Researcher: This site on a DUF4406 domain-containing protein mixes aromatic rings with amides and charged groups. How does a binder cover the greasy parts while satisfying the polar ones? I have a 91-residue minibinder.

Target: MRLFVIGPVTGIEDNNRPAFEAAARELHEALGCAVEIPHDTVPPDATWDAAMRLSIRAMMACDAVAMLDGWQGSRGASLEYNLAWDVGLGAKPVGWWLMQPRQVTPPPPCT

Starting binder: MVTKKELLKEFEDFLKKVKKTKLKPSDEDKYDDLLSEQNKLFDKFLMLDDPSREMDDAMFKAGYYARKGRSEKPFKKPAIKFAKLAIKELK

This is the structural model for those sequences.
């Protein structure tokens, strides 16, 4: 299983990379799965449009989505959440994933 | 972790608050407080259940009108719909 982390990036110091990396490490330790963050694919100097396209492409290569706190206040994260919902990727808060047993099956798509 | 019964009460209280609160475009703090409360409730809901498309759409529409184009009716309509749908799901 491969998780993609979404959350606020724009306007935060270092593009919020420390928060994404901490969540990814915590998720990997808890679940034993691969965890992807947009910062490994998206250049730090990318325009918003280019960043969104690259981030969405990376998300589509994953099996499910984990949301950082504050994601609803991020235009980019909200767009990614809604897209994940519409294409059947399981999308849940990081805290929900951390309570799951190892080798978790992705949650079913929302109806 | 909140139980469904506890969250149901929180949504009921939120619904009453949205209905009673008078909002003018200049009431930035009131919009911000209501939006913050709505976002916290949605995170709690996601821990327990999956939202319907209608509930999800209402939540984000209310968020838009709390931040942009602040106007009482365009905000309250989706915020009330969101709360009512959540209450229905949690029962």
């Amino acid at each position: 299983m491969r998780l993609f982390v979404i959350g606020p990036v724009t306007g935060i110091e270092d593009n919020n990379r420390p928060a994404f990396e901490a969540a990814a490490r915590e998720l990997h330790e808890a679940l034993g799965c691969a965890v992807e963050i947009p910062h490994d694919t998206v250049p730090p100097d990318a325009t918003w449009d280019a960043a969104m396209r690259l981030s969405i492409r990376a998300m589509m290569a994953c099996d499910a989505v984990a949301m950082l706190d504050g994601w609803q206040g991020s235009r980019g994260a909200s767009l990614e959440y809604n897209l994940a919902w519409d294409v059947g990727l399981g999308a849940k808060p990081v805290g929900w994933w951390l309570m799951q047993p190892r080798q978790v099956t992705p949650p079913p798509p929302c109806t | 972790m909140v139980t469904k019964k506890e969250l149901l009460k929180e949504f009921e209280d939120f619904l009453k608050k949205v209905k009673k609160t008078k909002l003018k475009p200049s009431d930035e703090d009131k919009y911000d407080d209501l939006l913050s409360e709505q976002n916290k409730l949605f995170d709690k809901f996601l821990m327990l259940d999956d939202p319907s498309r209608e509930m999800d759409d209402a939540m984000f529409k209310a968020g838009y009108y709390a931040r942009k184009g602040r106007s009482e009716k365009p905000f309250k309509k989706p915020a009330i719909k969101f709360a009512k749908l959540a209450i229905k799901e949690l029962k």

Modeller: Its second and third helices and their connecting loop meet the site. Every structure and binding effect here is a model's prediction, not an experimental finding.

Researcher: Binder loop residue P51 rests against target C110. True or false: P51V would boost predicted affinity.

Modeller: False; it goes down, so the starting binder remains the working design. The mutant has no reliable docked arrangement. Proline's rigidity may help shape this loop.

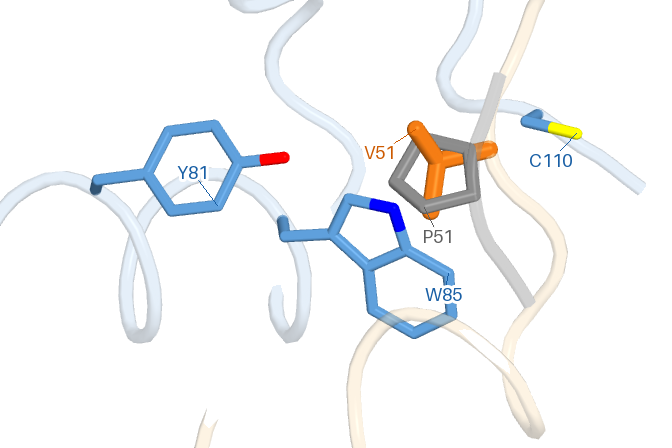
P51V near target Y81, W85 and C110, with the old side chain gray, the new one orange and target residues blue. The close-ups each come from a single predicted structure, whose polar contacts are dashed; the text counts only contacts that most of the models share.

Researcher: In the same loop, D49 has a backbone hydrogen bond with target K92. Say whether D49W hurts or helps modelled binding.

Modeller: It helps, and joins the working design. The bond persists, binder D50 gains contact with target W85, and P51 leaves target C110. Tryptophan makes no new contact itself, so the benefit may come from the loop resettling.

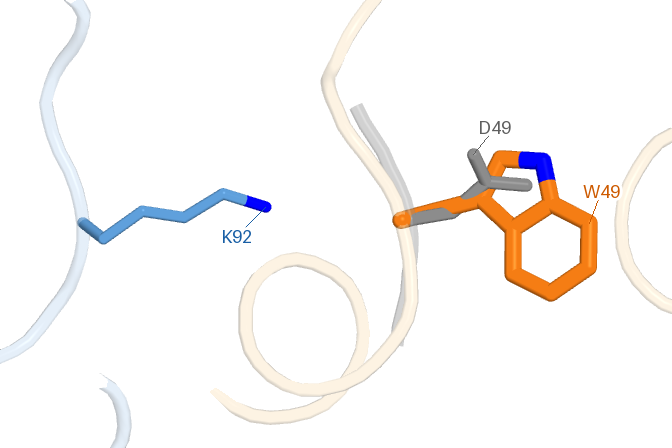
D49W beside target K92.

Researcher: Y64, in the binder's third helix, has no lasting target contact. Hypothetically, would Y64H make binding worse or better?

Modeller: Better, by prediction, so it is carried forward. Histidine makes no lasting contact either, leaving the gain unexplained.

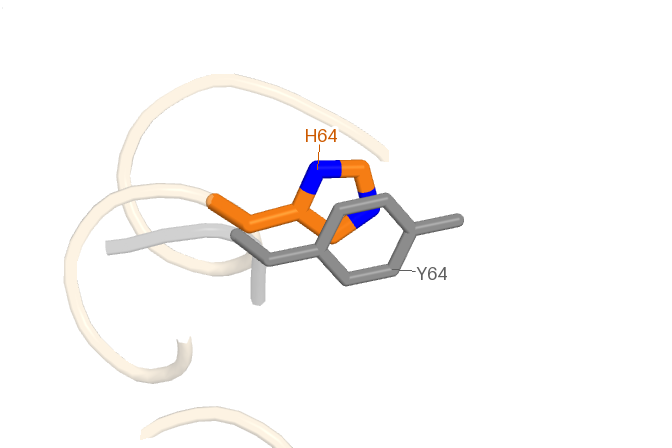
Y64H, with no target residue close enough to draw.

Researcher: K44, in the second helix, stays off the target, while F60, in the third, lies against target W71, S78, Y81 and N82. State how K44A/F60Q alters the interaction.

Modeller: The predicted interaction is greatly diminished, and the pair is dropped. A44 also stays clear, Q60 only grazes target N82, and binder D56 loses its hold on target Y81. Losing the ring between aromatic neighbours is the likely cost, though neither replacement is isolated.

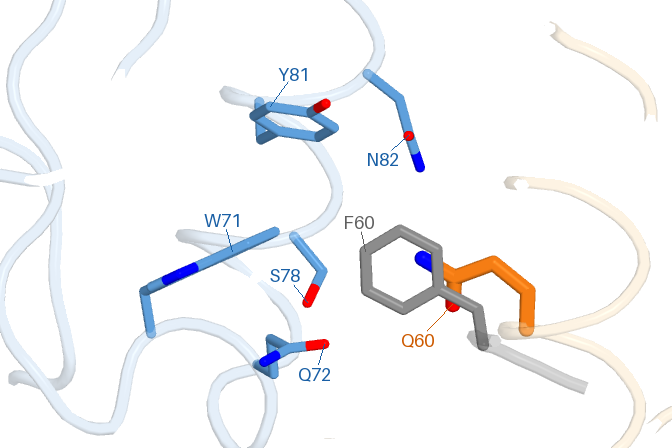
F60Q among target W71, Q72, S78, Y81 and N82.

Researcher: W49 has the backbone bond with target K92, and F60 covers that aromatic patch. Before I order W49E/F60Q, does it hurt binding?

Modeller: Yes, computed binding suffers, so both residues stay. E49 keeps the backbone bond and Q60 hydrogen-bonds to target N82, but its other contacts vanish, as does binder M59's with target Q72. Both F60Q mutants lose ground, suggesting that an amide cannot stand in for the ring, though each carries a second replacement.

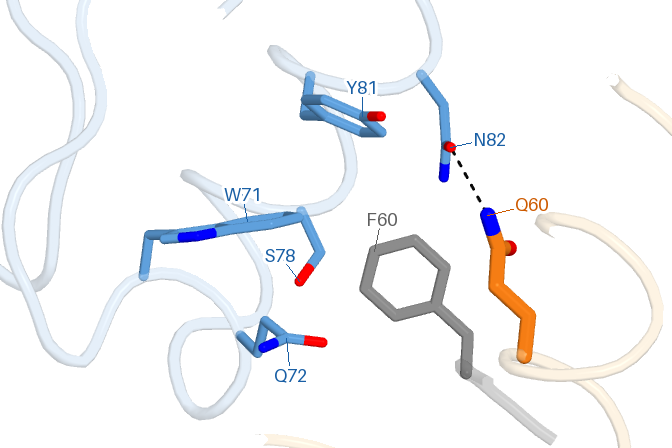
F60Q, from W49E/F60Q, beside target W71, Q72, S78, Y81 and N82.

Researcher: Second-helix N39 touches target Q72 and shares a backbone hydrogen bond with it. Third-helix D56 touches and hydrogen-bonds to target Y81. True or false: N39D/D56I would raise affinity.

Modeller: True, predicted affinity rises sharply, and both enter the working design. D39 keeps the same contacts, while I56 nestles against target Y81 and W85. Target W85 also trades packing with binder D50 and P51 for packing with R53 and a backbone bond with P51. A hydrocarbon plausibly suits those two rings better than a carboxylate, which is costly to strip of water, but this pair alone cannot assign credit.

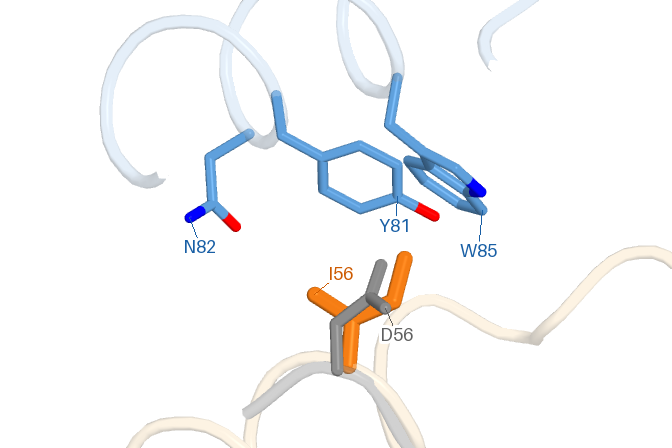
D56I beside target Y81, N82 and W85.

Researcher: Third-helix R53 lies on target W85, forms a salt bridge with D86, and hydrogen-bonds to N82's side chain and backbone. Does R53L hurt or help?

Modeller: It hurts predicted binding badly, so arginine stays. Leucine merely brushes target W85, and binder P51 loses its backbone bond there, packing against the ring instead. Leucine probably lacks both the reach and the polar tip required.

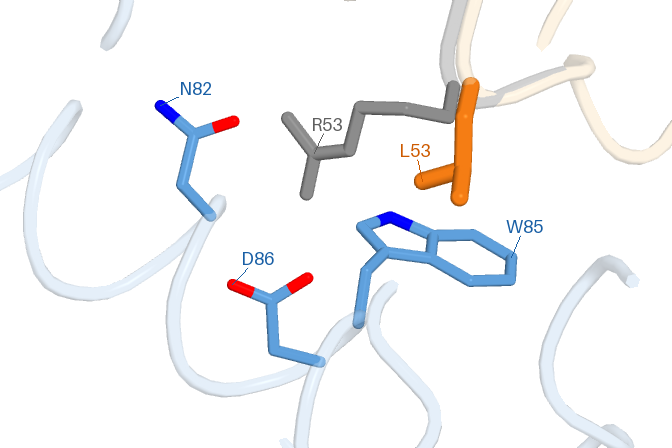
R53L near target N82, W85 and D86.

Researcher: Loop residue S52 just skims target W85. Would S52N make the binder worse or better?

Modeller: Neither, in the model, and serine stays. Asparagine skims the same ring, so this position seems to contribute little.

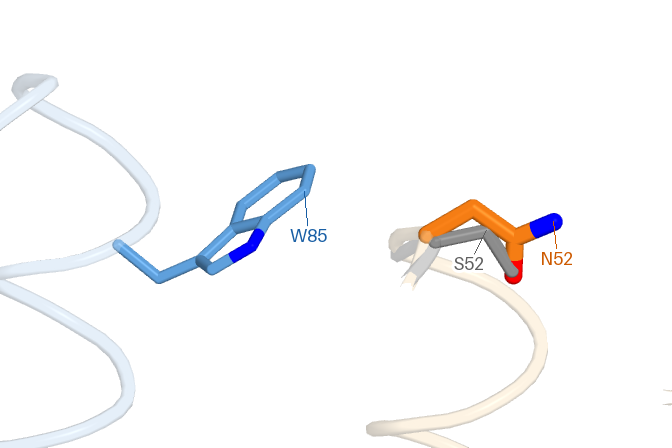
S52N beside target W85.

Researcher: Second-helix D43 hydrogen-bonds to target W71 and Q72, close to the like charge of D69. P51 has its backbone bond with target W85. How does D43F/P51A alter the interaction?

Modeller: It is predicted to weaken greatly, so neither is kept. F43 contacts target D69, W71 and P93, A51 retains the backbone bond, and binder M47 gains target M99. The lost hydrogen bonds may outweigh the relieved repulsion, but removing proline could also contribute, as P51V suggests.

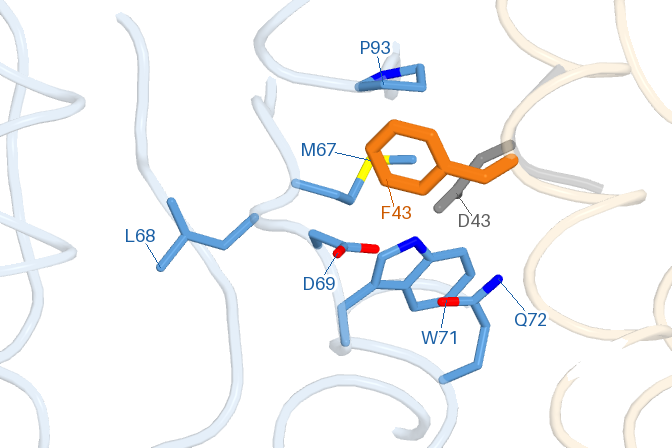
D43F among target M67, L68, D69, W71, Q72 and P93.

Researcher: Second-helix L46 sits against target P93 and has a backbone bond with K92. Before L46D goes on the order sheet, does it hurt?

Modeller: Yes, modelled binding suffers, and leucine stays. Aspartate keeps both contacts and even adds a salt bridge to target K92. Binder M47 gains target M99, but P51 loses its bond with target W85. The ion pair probably fails to repay placing a charge against a nonpolar surface.

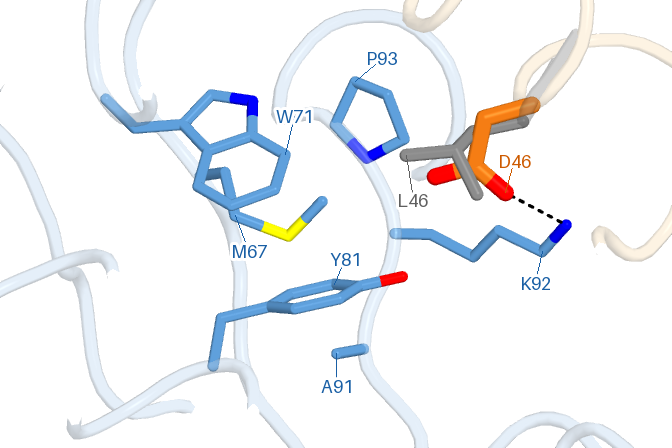
L46D among target M67, W71, Y81, A91, K92 and P93.

Researcher: D39 touches target Q72 and has the backbone bond there. True or false: the reversion D39N would boost affinity.

Modeller: False; predicted affinity stays about level, and D39 remains. Asparagine makes the same contacts. This points to D56I as the source of that pair's large gain.

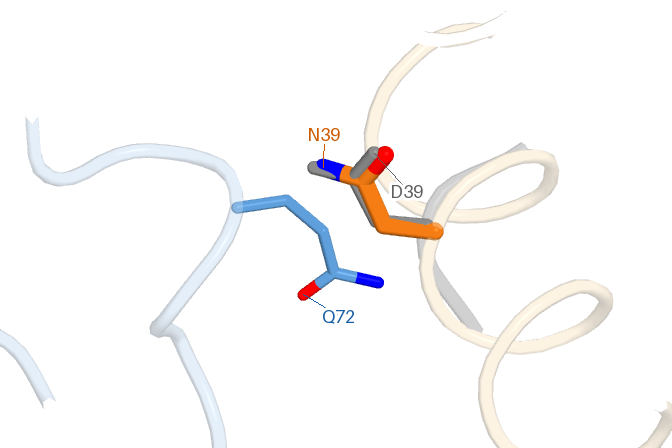
D39N beside target Q72.

Researcher: R53 engages target N82, W85 and D86. Say whether R53F hurts or helps.

Modeller: It hurts computed binding severely and is dropped. Phenylalanine lies against target W85 but offers nothing to N82 or D86. Taken with leucine, this suggests that covering the ring cannot replace arginine's hydrogen bonds and charge.

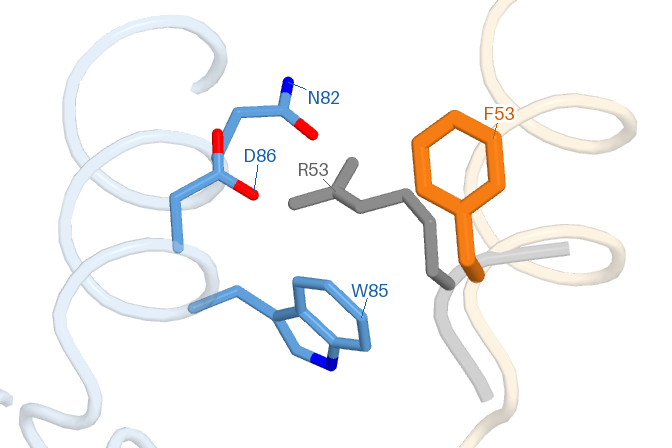
R53F near target N82, W85 and D86.

Researcher: Third-helix R67 lightly brushes target Q72 and G73. Hypothetically, is R67K worse or better?

Modeller: Neither, by prediction, so arginine remains. Lysine hydrogen-bonds to the backbone of target G73, but a bond at the rim may gain little over bonding to water.

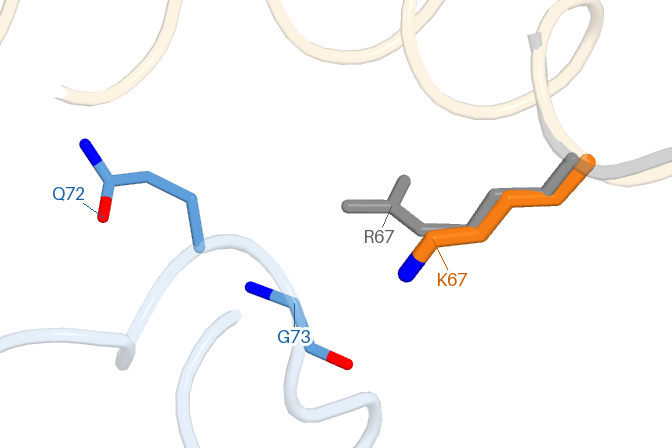
R67K near target Q72 and G73.

Researcher: Second-helix F42 presses against target W71 and Y81. State how F42Q alters the interaction.

Modeller: The modelled interaction is diminished, so F42 stays. Glutamine only grazes target W71 and Q72. Binder L46 and M59 pick up contact with W71, apparently without making up for the lost nonpolar surface.

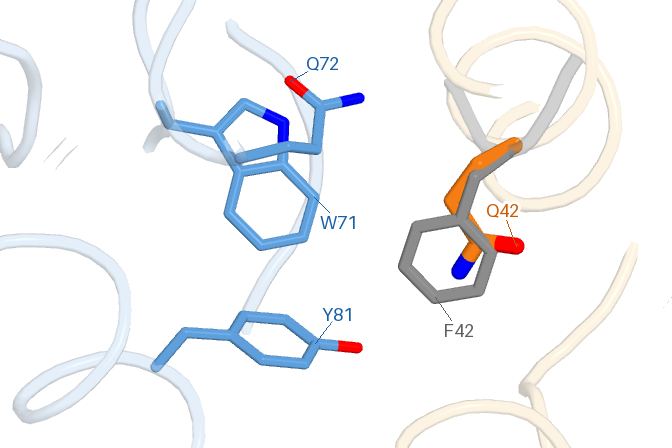
F42Q near target W71, Q72 and Y81.

Researcher: Second-helix M47 lies across target P93, G95 and W96, and third-helix M59 touches target Q72. Before I order M47S/M59W, does it hurt?

Modeller: Yes, predicted binding suffers heavily, and both methionines stay. S47 scarcely reaches target P93 and W96. W59 contacts target W71 and Q72, while binder F60 loses W71 and N82. Serine may leave a gap and tryptophan may crowd F60, but their effects cannot be separated.

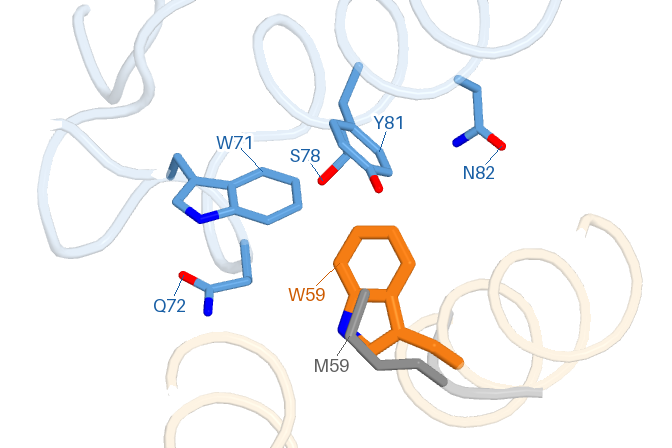
M59W beside target W71, Q72, S78, Y81 and N82.

Researcher: F42 rests on target W71 and Y81. True or false: F42I would boost affinity.

Modeller: False; computed affinity stays about level, so the working design keeps phenylalanine. Isoleucine contacts target W71 and Q72, and binder L46 and M59 again reach W71. Since glutamine loses ground and isoleucine does not, nonpolar bulk seems to matter more here than aromaticity.

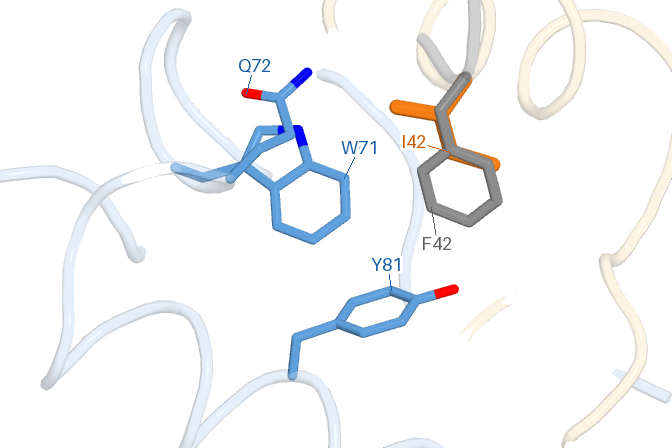
F42I near target W71, Q72 and Y81.

Researcher: Which design comes out best overall?

Modeller: The one carrying N39D/D49W/D56I/Y64H. It is predicted to bind far better than the start, with a confidently modelled interface.

Final binder: MVTKKELLKEFEDFLKKVKKTKLKPSDEDKYDDLLSEQDKLFDKFLMLWDPSREMIDAMFKAGHYARKGRSEKPFKKPAIKFAKLAIKELK

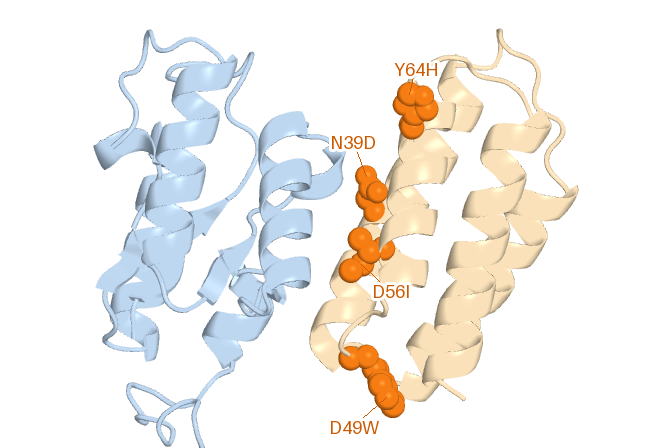
The whole final complex, with the target pale blue, the binder pale orange and side chains that differ from the start as orange spheres.

Researcher: So what does this target want from a binder?

Modeller: The predictions favor nonpolar cover for target W71, Y81 and W85: phenylalanine or isoleucine at binder position 42, isoleucine at 56 and, judging from paired replacements, phenylalanine at 60. They favor arginine at 53, linking target N82, W85 and D86, with leucine at 46 against target P93 and proline at 51 in the loop. Binder D43's hydrogen bonds and M47's packing look worth keeping, on paired evidence only. W49 and H64 help for less evident reasons, while 39, 52 and 67 tolerate similar residues.

The predictions discourage polar side chains in the nonpolar contacts, even when they add a hydrogen bond or salt bridge, and purely hydrophobic ones where arginine meets the target's polar groups.